A lone histidine sits among the acidic, polar and oily side chains of one helical face of hemerythrin, an iron-binding protein from Desulfovibrio. That face is our target, and the binder is a nanobody.

Target sequence: MPMLEWNESLSINFTEIDDQHKELITMINVLYDMMISNNNSDQDVLNIISDLHTYILEHFGAEVRIMKKYDYPETPAHINEHKEFIAKVNEVENLCNNGAANTSMEILNYLSTWLVQHINDTDKRLGMFIHSQSAN

Starting nanobody: EVQLVESGGGLVQAGGSLRLSCAASGFTVSNQIMYWYRQAPGKEREWVAAIFSGDYTYYADSVKGRFTISRDNSKNTVYLQMNSLKPEDTAVYYCNVLRRLSPVGARRYWGQGTQVTVSS

Here is the predicted structure of the unmutated complex.
């Protein structure tokens, strides 16, 4: 029973990025499954958060590469949104490493909310821009 | 130094099976996101499978149900079991790891690849 489901309304009509968004959704659902099951541990949760942090850096790098390729005018604002998220993920990961008990639920709520908002607004605008350039 | 060495490729008839191995050094494969990618002649490299920390696995639609990624932490090795092979699976197969080097930087490391050829 997934916390997030991919659906076509989340697509930005750009295959590389859509595939990466699907993988991010999968990682969030893995965290959710761990939290609602009896076989999770603090270390298992930390390991998945570390995987997510690592993958987010590559994913944002891919978006920056694409924004530069198409000379996207909103590139600075889009990157600033990325930087804010990275800083938050790093902060939460550090809290988890220091044994803060409530961090897992807070992380999950933040990550799922942020991802959906970022995809449906910020990344959608990038997708719309790319398609408006006829050079898709 | 991070190194990944693939092996186990070869020529196989359609419907057959192969098991690819990816021996890692310079890091431990446990608790890392490990991937298999492939590149057919004249095509771009495409994602095939991933294994997360905790051994959660994820597959491209084109290989679901036929391919299985796994790892053996005691041998520091990742595997790709490929069953029901089709001529369209013909490609050079690469394993790779995505490693975070700082809170703001990550790097992907690639192996040299192993050729898989599936004859009709």
């Amino acid at each position: 029973m997934p916390m997030l489901e991919w659906n076509e309304s989340l697509s930005i009509n750009f295959t590389e990025i859509d595939d990466q968004h699907k993988e991010l959704i999968t990682m969030i659902n893995v965290l959710y499954d761990m939290m609602i099951s009896n076989n999770n541990s603090d270390q298992d949760v930390l390991n998945i958060i570390s995987d997510l942090h690592t993958y987010i850096l590559e994913h944002f790098g891919a978006e920056v590469r694409i924004m530069k390729k198409y000379d996207y005018p909103e590139t600075p604002a889009h990157i600033n949104e990325h930087k804010e998220f990275i800083a938050k993920v790093n902060e939460v990961e550090n809290l988890c490493n220091n044994g803060a008990a409530n961090t897992s639920m807070e992380i999950l709520n933040y990550l799922s909310t942020w991802l959906v908002q970022h995809i449906n607004d910020t990344d959608k605008r990038l997708g719309m821009f790319i398609h408006s350039q006829s050079a898709n | 130094e991070v190194q990944l060495v693939e092996s186990g490729g070869g020529l196989v008839q359609a419907g057959g099976s192969l098991r690819l191995s990816c021996a890692a050094s310079g890091f431990t494969v446990s608790n890392q996101i490990m991937y298999w990618y492939r590149q057919a002649p004249g095509k771009e490299r495409e994602w095939v499978a991933a294994i997360f920390s905790g051994d959660y696995t994820y597959y491209a639609d084109s290989v679901k149900g036929r391919f299985t990624i796994s790892r053996d932490n005691s041998k520091n090795t990742v595997y790709l079991q490929m069953n029901s092979l089709k001529p369209e699976d013909t490609a050079v197969y690469y394993c790779n790891v995505l490693r975070r080097l700082s809170p703001v930087g990550a790097r992907r490391y690639w192996g040299q690849g192993t050729q898989v050829t599936v004859s009709s």

Every structure and binding outcome here is a computational prediction, and none has been measured. Residues are numbered sequentially along each chain, not by an antibody scheme. Each design changes the parent, meaning the best nanobody so far.

## Glycine at 103

What does P103->G do? In the nanobody's CDR3 loop, the backbone of P103 hydrogen-bonds to that histidine, the target's H53.

Result: Computed binding goes down, and the parent stays. G103 keeps no steady contact, while nearby R100 rearranges its hold on the target's S50 and T54. Glycine is far more flexible than proline, so it may loosen the loop.

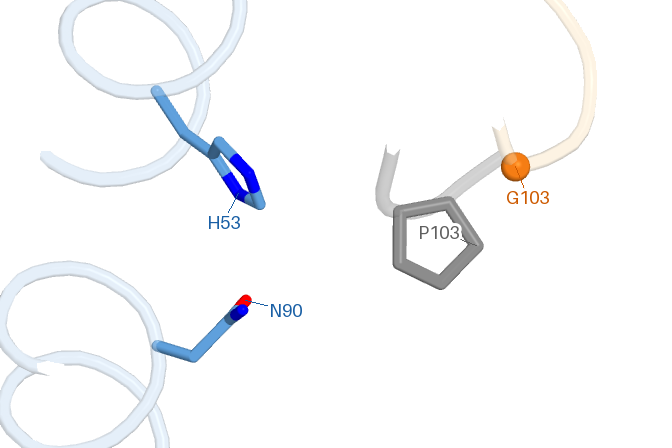
P103->G near the target's H53 and N90, with the old side chain gray, the new one orange and target residues blue. Dashes in these pictures mark polar contacts in a single prediction; the text goes by what most predictions agree on, which may be fewer bonds.

## Histidine at 103

Can P103->H serve at the same spot, replacing the proline that bonds to the target's H53?

Result: This change also lowers computed binding and is dropped. The model cannot place the nanobody reliably, so the cause is uncertain, though a larger, polar ring may fit poorly here.

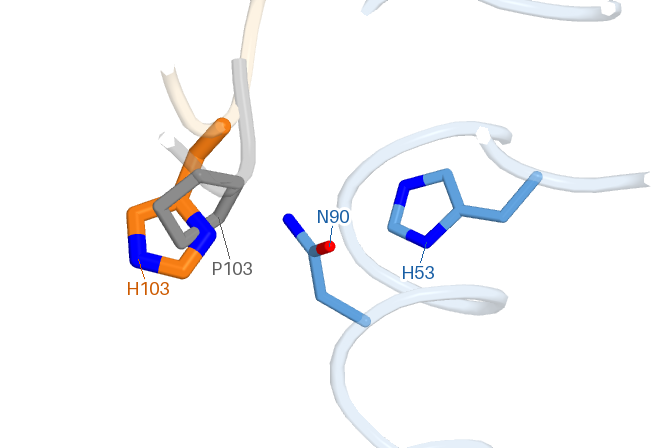
P103->H beside the target's H53 and N90.

## Positions 35 and 99

What happens with Y35->F/R99->G? Y35 in CDR1 grazes the target's E23 and Y55, and R99 in CDR3 just reaches its T54.

Result: Computed binding falls sharply, so neither change is kept. No dependable pose emerges, and such faint contacts do not explain the loss. Glycine might destabilize CDR3, but the two changes cannot be separated.

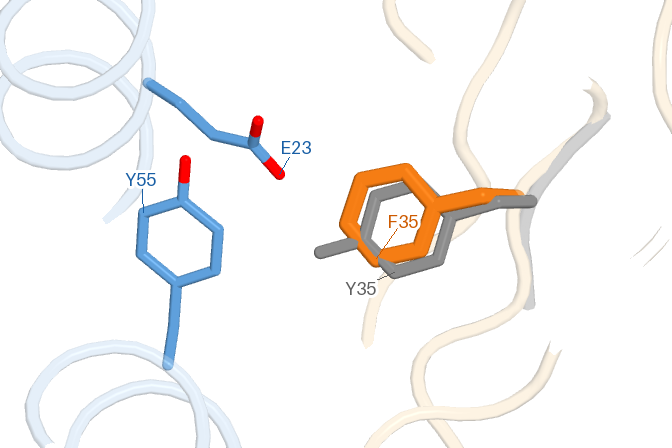
Y35->F near the target's E23 and Y55, with the variant laid onto the parent's pose.

## Lysine at 98

How does L98->K fare? This CDR3 leucine nestles against the target's T54, Y55 and E58.

Result: There is a large drop in computed binding, and leucine stays. The complex has no trustworthy pose. Although lysine could in principle pair with E58, it probably brings a charge into a spot that needs snug, nonpolar packing.

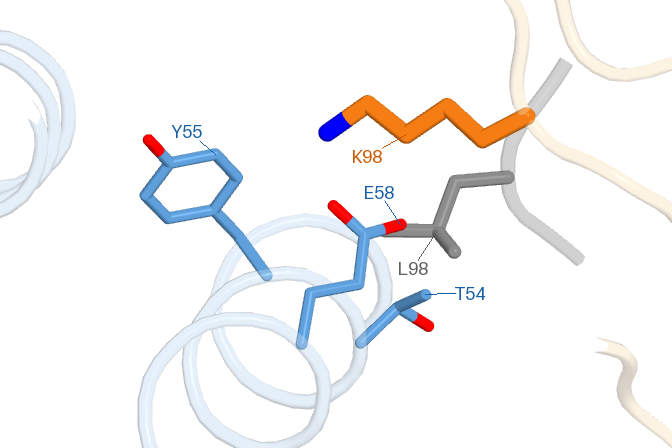
L98->K among the target's T54, Y55 and E58.

## Positions 53 and 58

What about S53->D/Y58->G, both in CDR2? S53 rests against the target's N47 and hydrogen-bonds to its D51 through both backbone and side chain. Y58 lies on the target's T26.

Result: The pair sends computed binding far down and is discarded. The binding mode is unresolved. An aspartate facing D51 would be expected to repel it, though the glycine may share the blame.

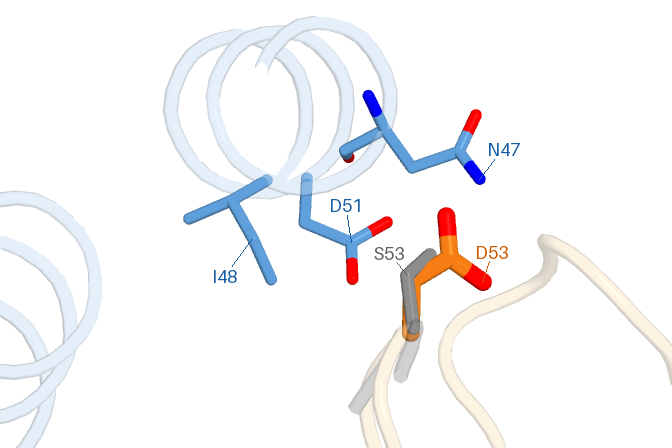
S53->D beside the target's N47, I48 and D51.

## Serine at 58

What does Y58->S do alone? It removes the CDR2 ring that leans on the target's T26.

Result: Computed binding goes up, and this design becomes the parent. S58 forms a hydrogen bond with the target's E23. A small hydroxyl side chain may suit this polar edge better than a bulky ring.

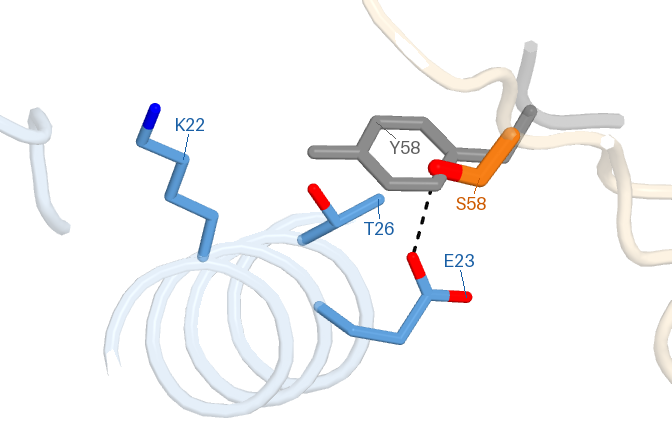
Y58->S near the target's K22, E23 and T26.

## Positions 35 and 104

Does Y35->S/V104->E matter? Y35 in CDR1 now only brushes the target's Y55, and V104 in CDR3 lightly touches its L57 and I86.

Result: Computed binding rises, and both changes carry forward. S35 has no steady target contact and E104 merely skims L57, while the nanobody's R108 gains packing against the target's E58. These contacts explain little, and this design alone cannot say which change helps.

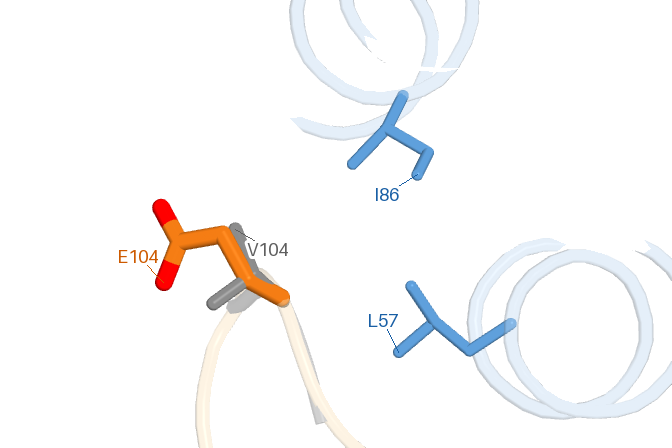
V104->E near the target's L57 and I86.

## Threonine at 53

How does the interface respond to S53->T? The serine sits against the target's N47 and hydrogen-bonds to its D51.

Result: Computed binding holds about level, so the parent keeps serine. T53 reproduces the same contacts. The hydroxyl is probably the useful feature, with the extra methyl group simply tolerated.

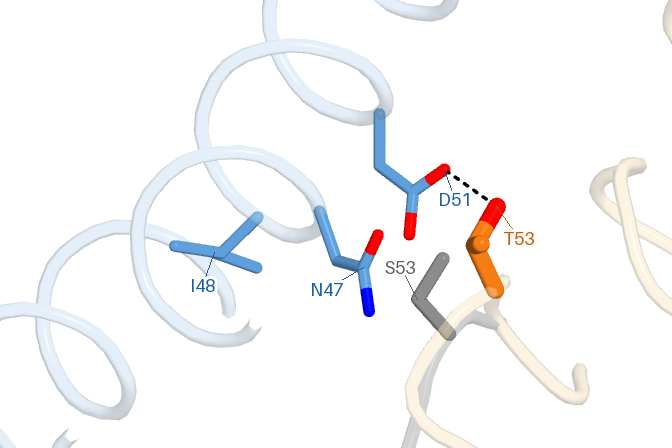
S53->T beside the target's N47, I48 and D51.

## Valine at 106

What comes of A106->V? This small CDR3 side chain rests on the target's L57.

Result: Computed binding hardly moves, and alanine stays. V106 reaches the target's T54 and E58 as well as L57, but the nanobody's R108 loses its packing on E58. The gain and loss may cancel.

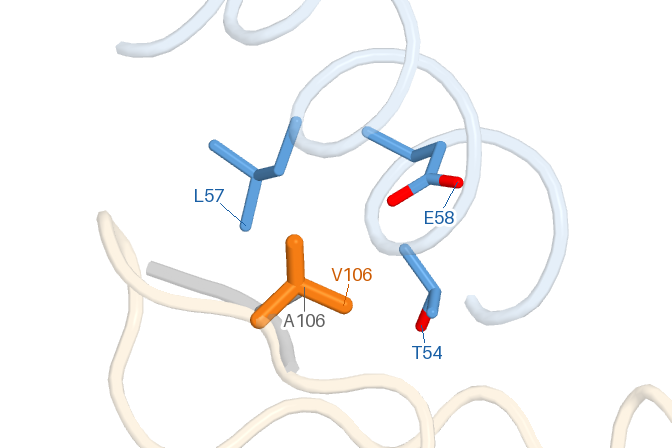
A106->V against the target's T54, L57 and E58.

## Serine at 52

What is the effect of F52->S? In the parent, this CDR2 ring lies across the target's E23 and M27.

Result: Down goes computed binding, and the change is dropped. S52 only grazes the target's D51, and P103 loses its bond to the target's H53. The nanobody's I33, W47 and S58 gain packing elsewhere, but apparently not enough to replace a ring on the oily methionine.

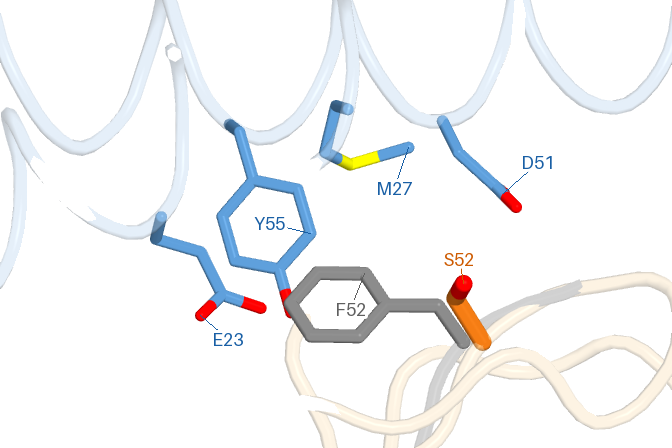
F52->S near the target's E23, M27, D51 and Y55.

## Isoleucine at 108

How does R108->I play out? This CDR3 arginine packs against the target's E58 and forms a salt bridge with it.

Result: Computed binding declines, so arginine remains. I108 still touches E58 but cannot pair with its charge. Hydrogen bonds also vanish from the nanobody's S58, R100 and P103 to the target's E23, S50 and H53, respectively. The salt bridge may help steady the whole pose.

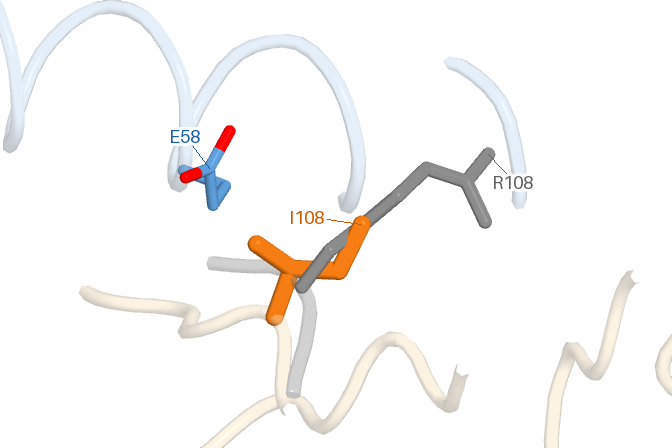
R108->I beside the target's E58, with the parent laid onto the new pose.

## Valine at 103

What does P103->V do in the current parent, where the proline's backbone still bonds to the target's H53?

Result: Computed binding is essentially unchanged, and proline is retained. V103 has no steady contact, R100 rearranges much as it did with glycine, and the nanobody's F52 and S58 let go of the target's E23. The H53 bond therefore looks dispensable. Compact, branched valine may support the loop better than glycine or histidine, though those were tried in an earlier parent.

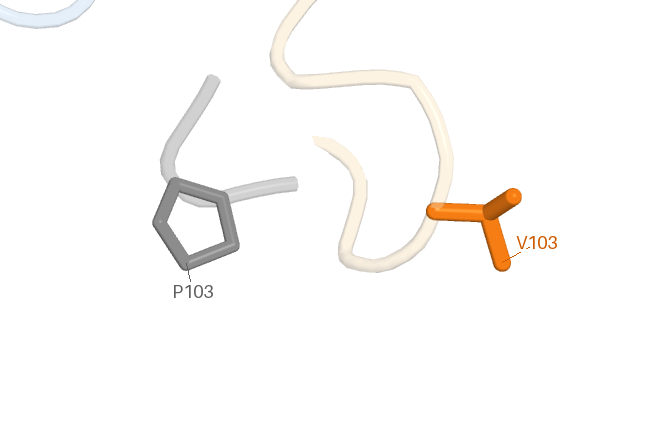
P103->V with the parent laid onto the new pose and no target residue close enough to draw.

## Tyrosine at 52

What happens with F52->Y, which adds a hydroxyl to the ring lying on the target's E23 and M27?

Result: Computed binding climbs, making this the new parent. Y52 keeps that packing, extends it to the target's T26 and hydrogen-bonds to E23, while S58 gives up its own bond to E23. I33, W47 and S58 of the nanobody gain the same packing they did with F52->S, so the likelier explanation is the ring and hydroxyl working together.

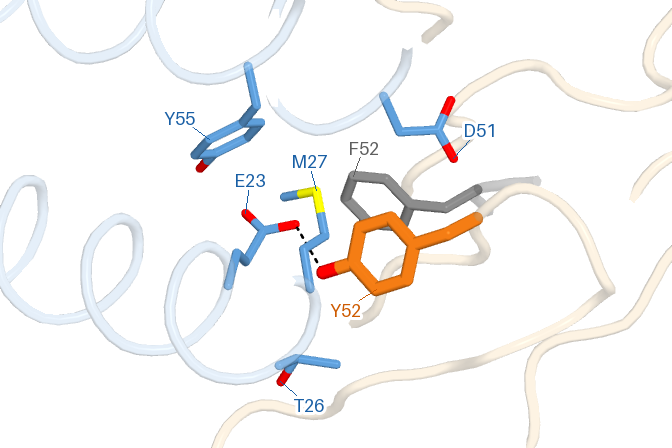
F52->Y among the target's E23, T26, M27, D51 and Y55.

## Valine at 104

What if E104->V restores the original residue? The CDR3 glutamate makes only glancing contact with the target's L57.

Result: Computed binding stays about the same, and the parent keeps E104. Valine brushes the target's L57 and I86, as it did before. This suggests that Y35->S drove the earlier paired gain, perhaps by removing bulk, although position 52 has changed since then.

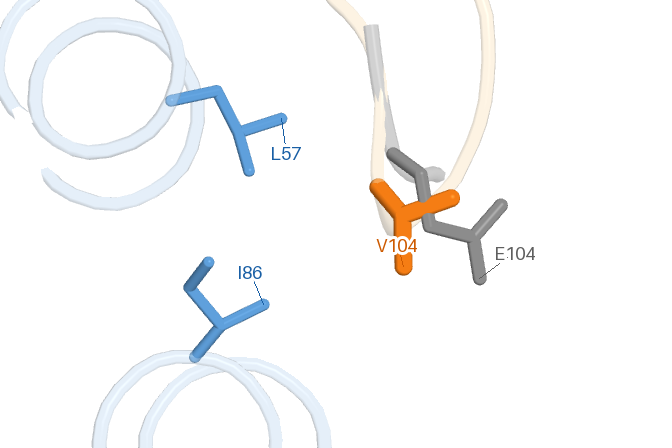
E104->V near the target's L57 and I86.

## Tyrosine at 104

And what of E104->Y, which puts a ring where glutamate skims the target's L57?

Result: Computed binding shows no real shift, so the change is not kept. Y104 settles against the target's I86 without apparent benefit. Acidic, aliphatic and aromatic residues all perform alike here, suggesting a peripheral position.

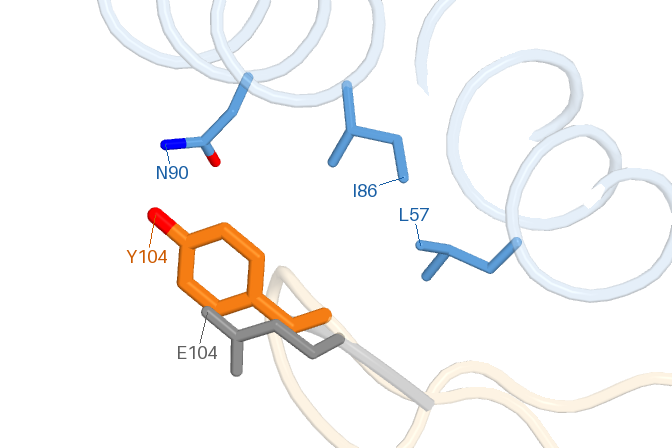
E104->Y near the target's L57, I86 and N90.

## What this target wants

The best design carries Y35->S/F52->Y/Y58->S/V104->E. Its computed binding is far above that of the start, and its interface is predicted with confidence.

Final nanobody: EVQLVESGGGLVQAGGSLRLSCAASGFTVSNQIMSWYRQAPGKEREWVAAIYSGDYTSYADSVKGRFTISRDNSKNTVYLQMNSLKPEDTAVYYCNVLRRLSPEGARRYWGQGTQVTVSS

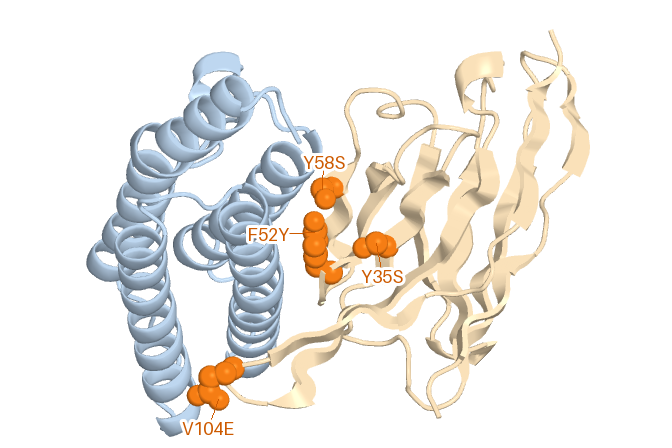
The final complex, with the target pale blue, the nanobody pale orange and side chains that differ from the start shown as orange spheres.

In CDR2, the predictions favor a ring at 52 to cover the target's M27, preferably tyrosine, which also bonds to E23. They favor serine or threonine at 53, facing the target's D51, and serine over tyrosine at 58. In CDR1, a small residue at 35 probably helps.

In CDR3, they favor leucine at 98 against the target's T54, Y55 and E58, and arginine at 108 to pair with E58. Proline or valine suits 103, position 104 is permissive, and 106 accepts alanine or valine.

Other contacts were never tested by a change. The nanobody's R100 hydrogen-bonds to the target's S50 and H53 and forms a salt bridge with E93. I33 packs against the target's D51 and Y55, and Y56 covers its V30 and M34. From the framework, W47 lies on the target's D19 and E23, while D61 pairs with its K22 but sits close to the like charge of E8.

The predictions argue against lysine at 98, shrinking 52 to serine, losing the charge at 108, and glycine or histidine at 103. Aspartate at 53 and glycine at 58 or 99 are also suspect, as is phenylalanine at 35, though each was seen only as half of a pair.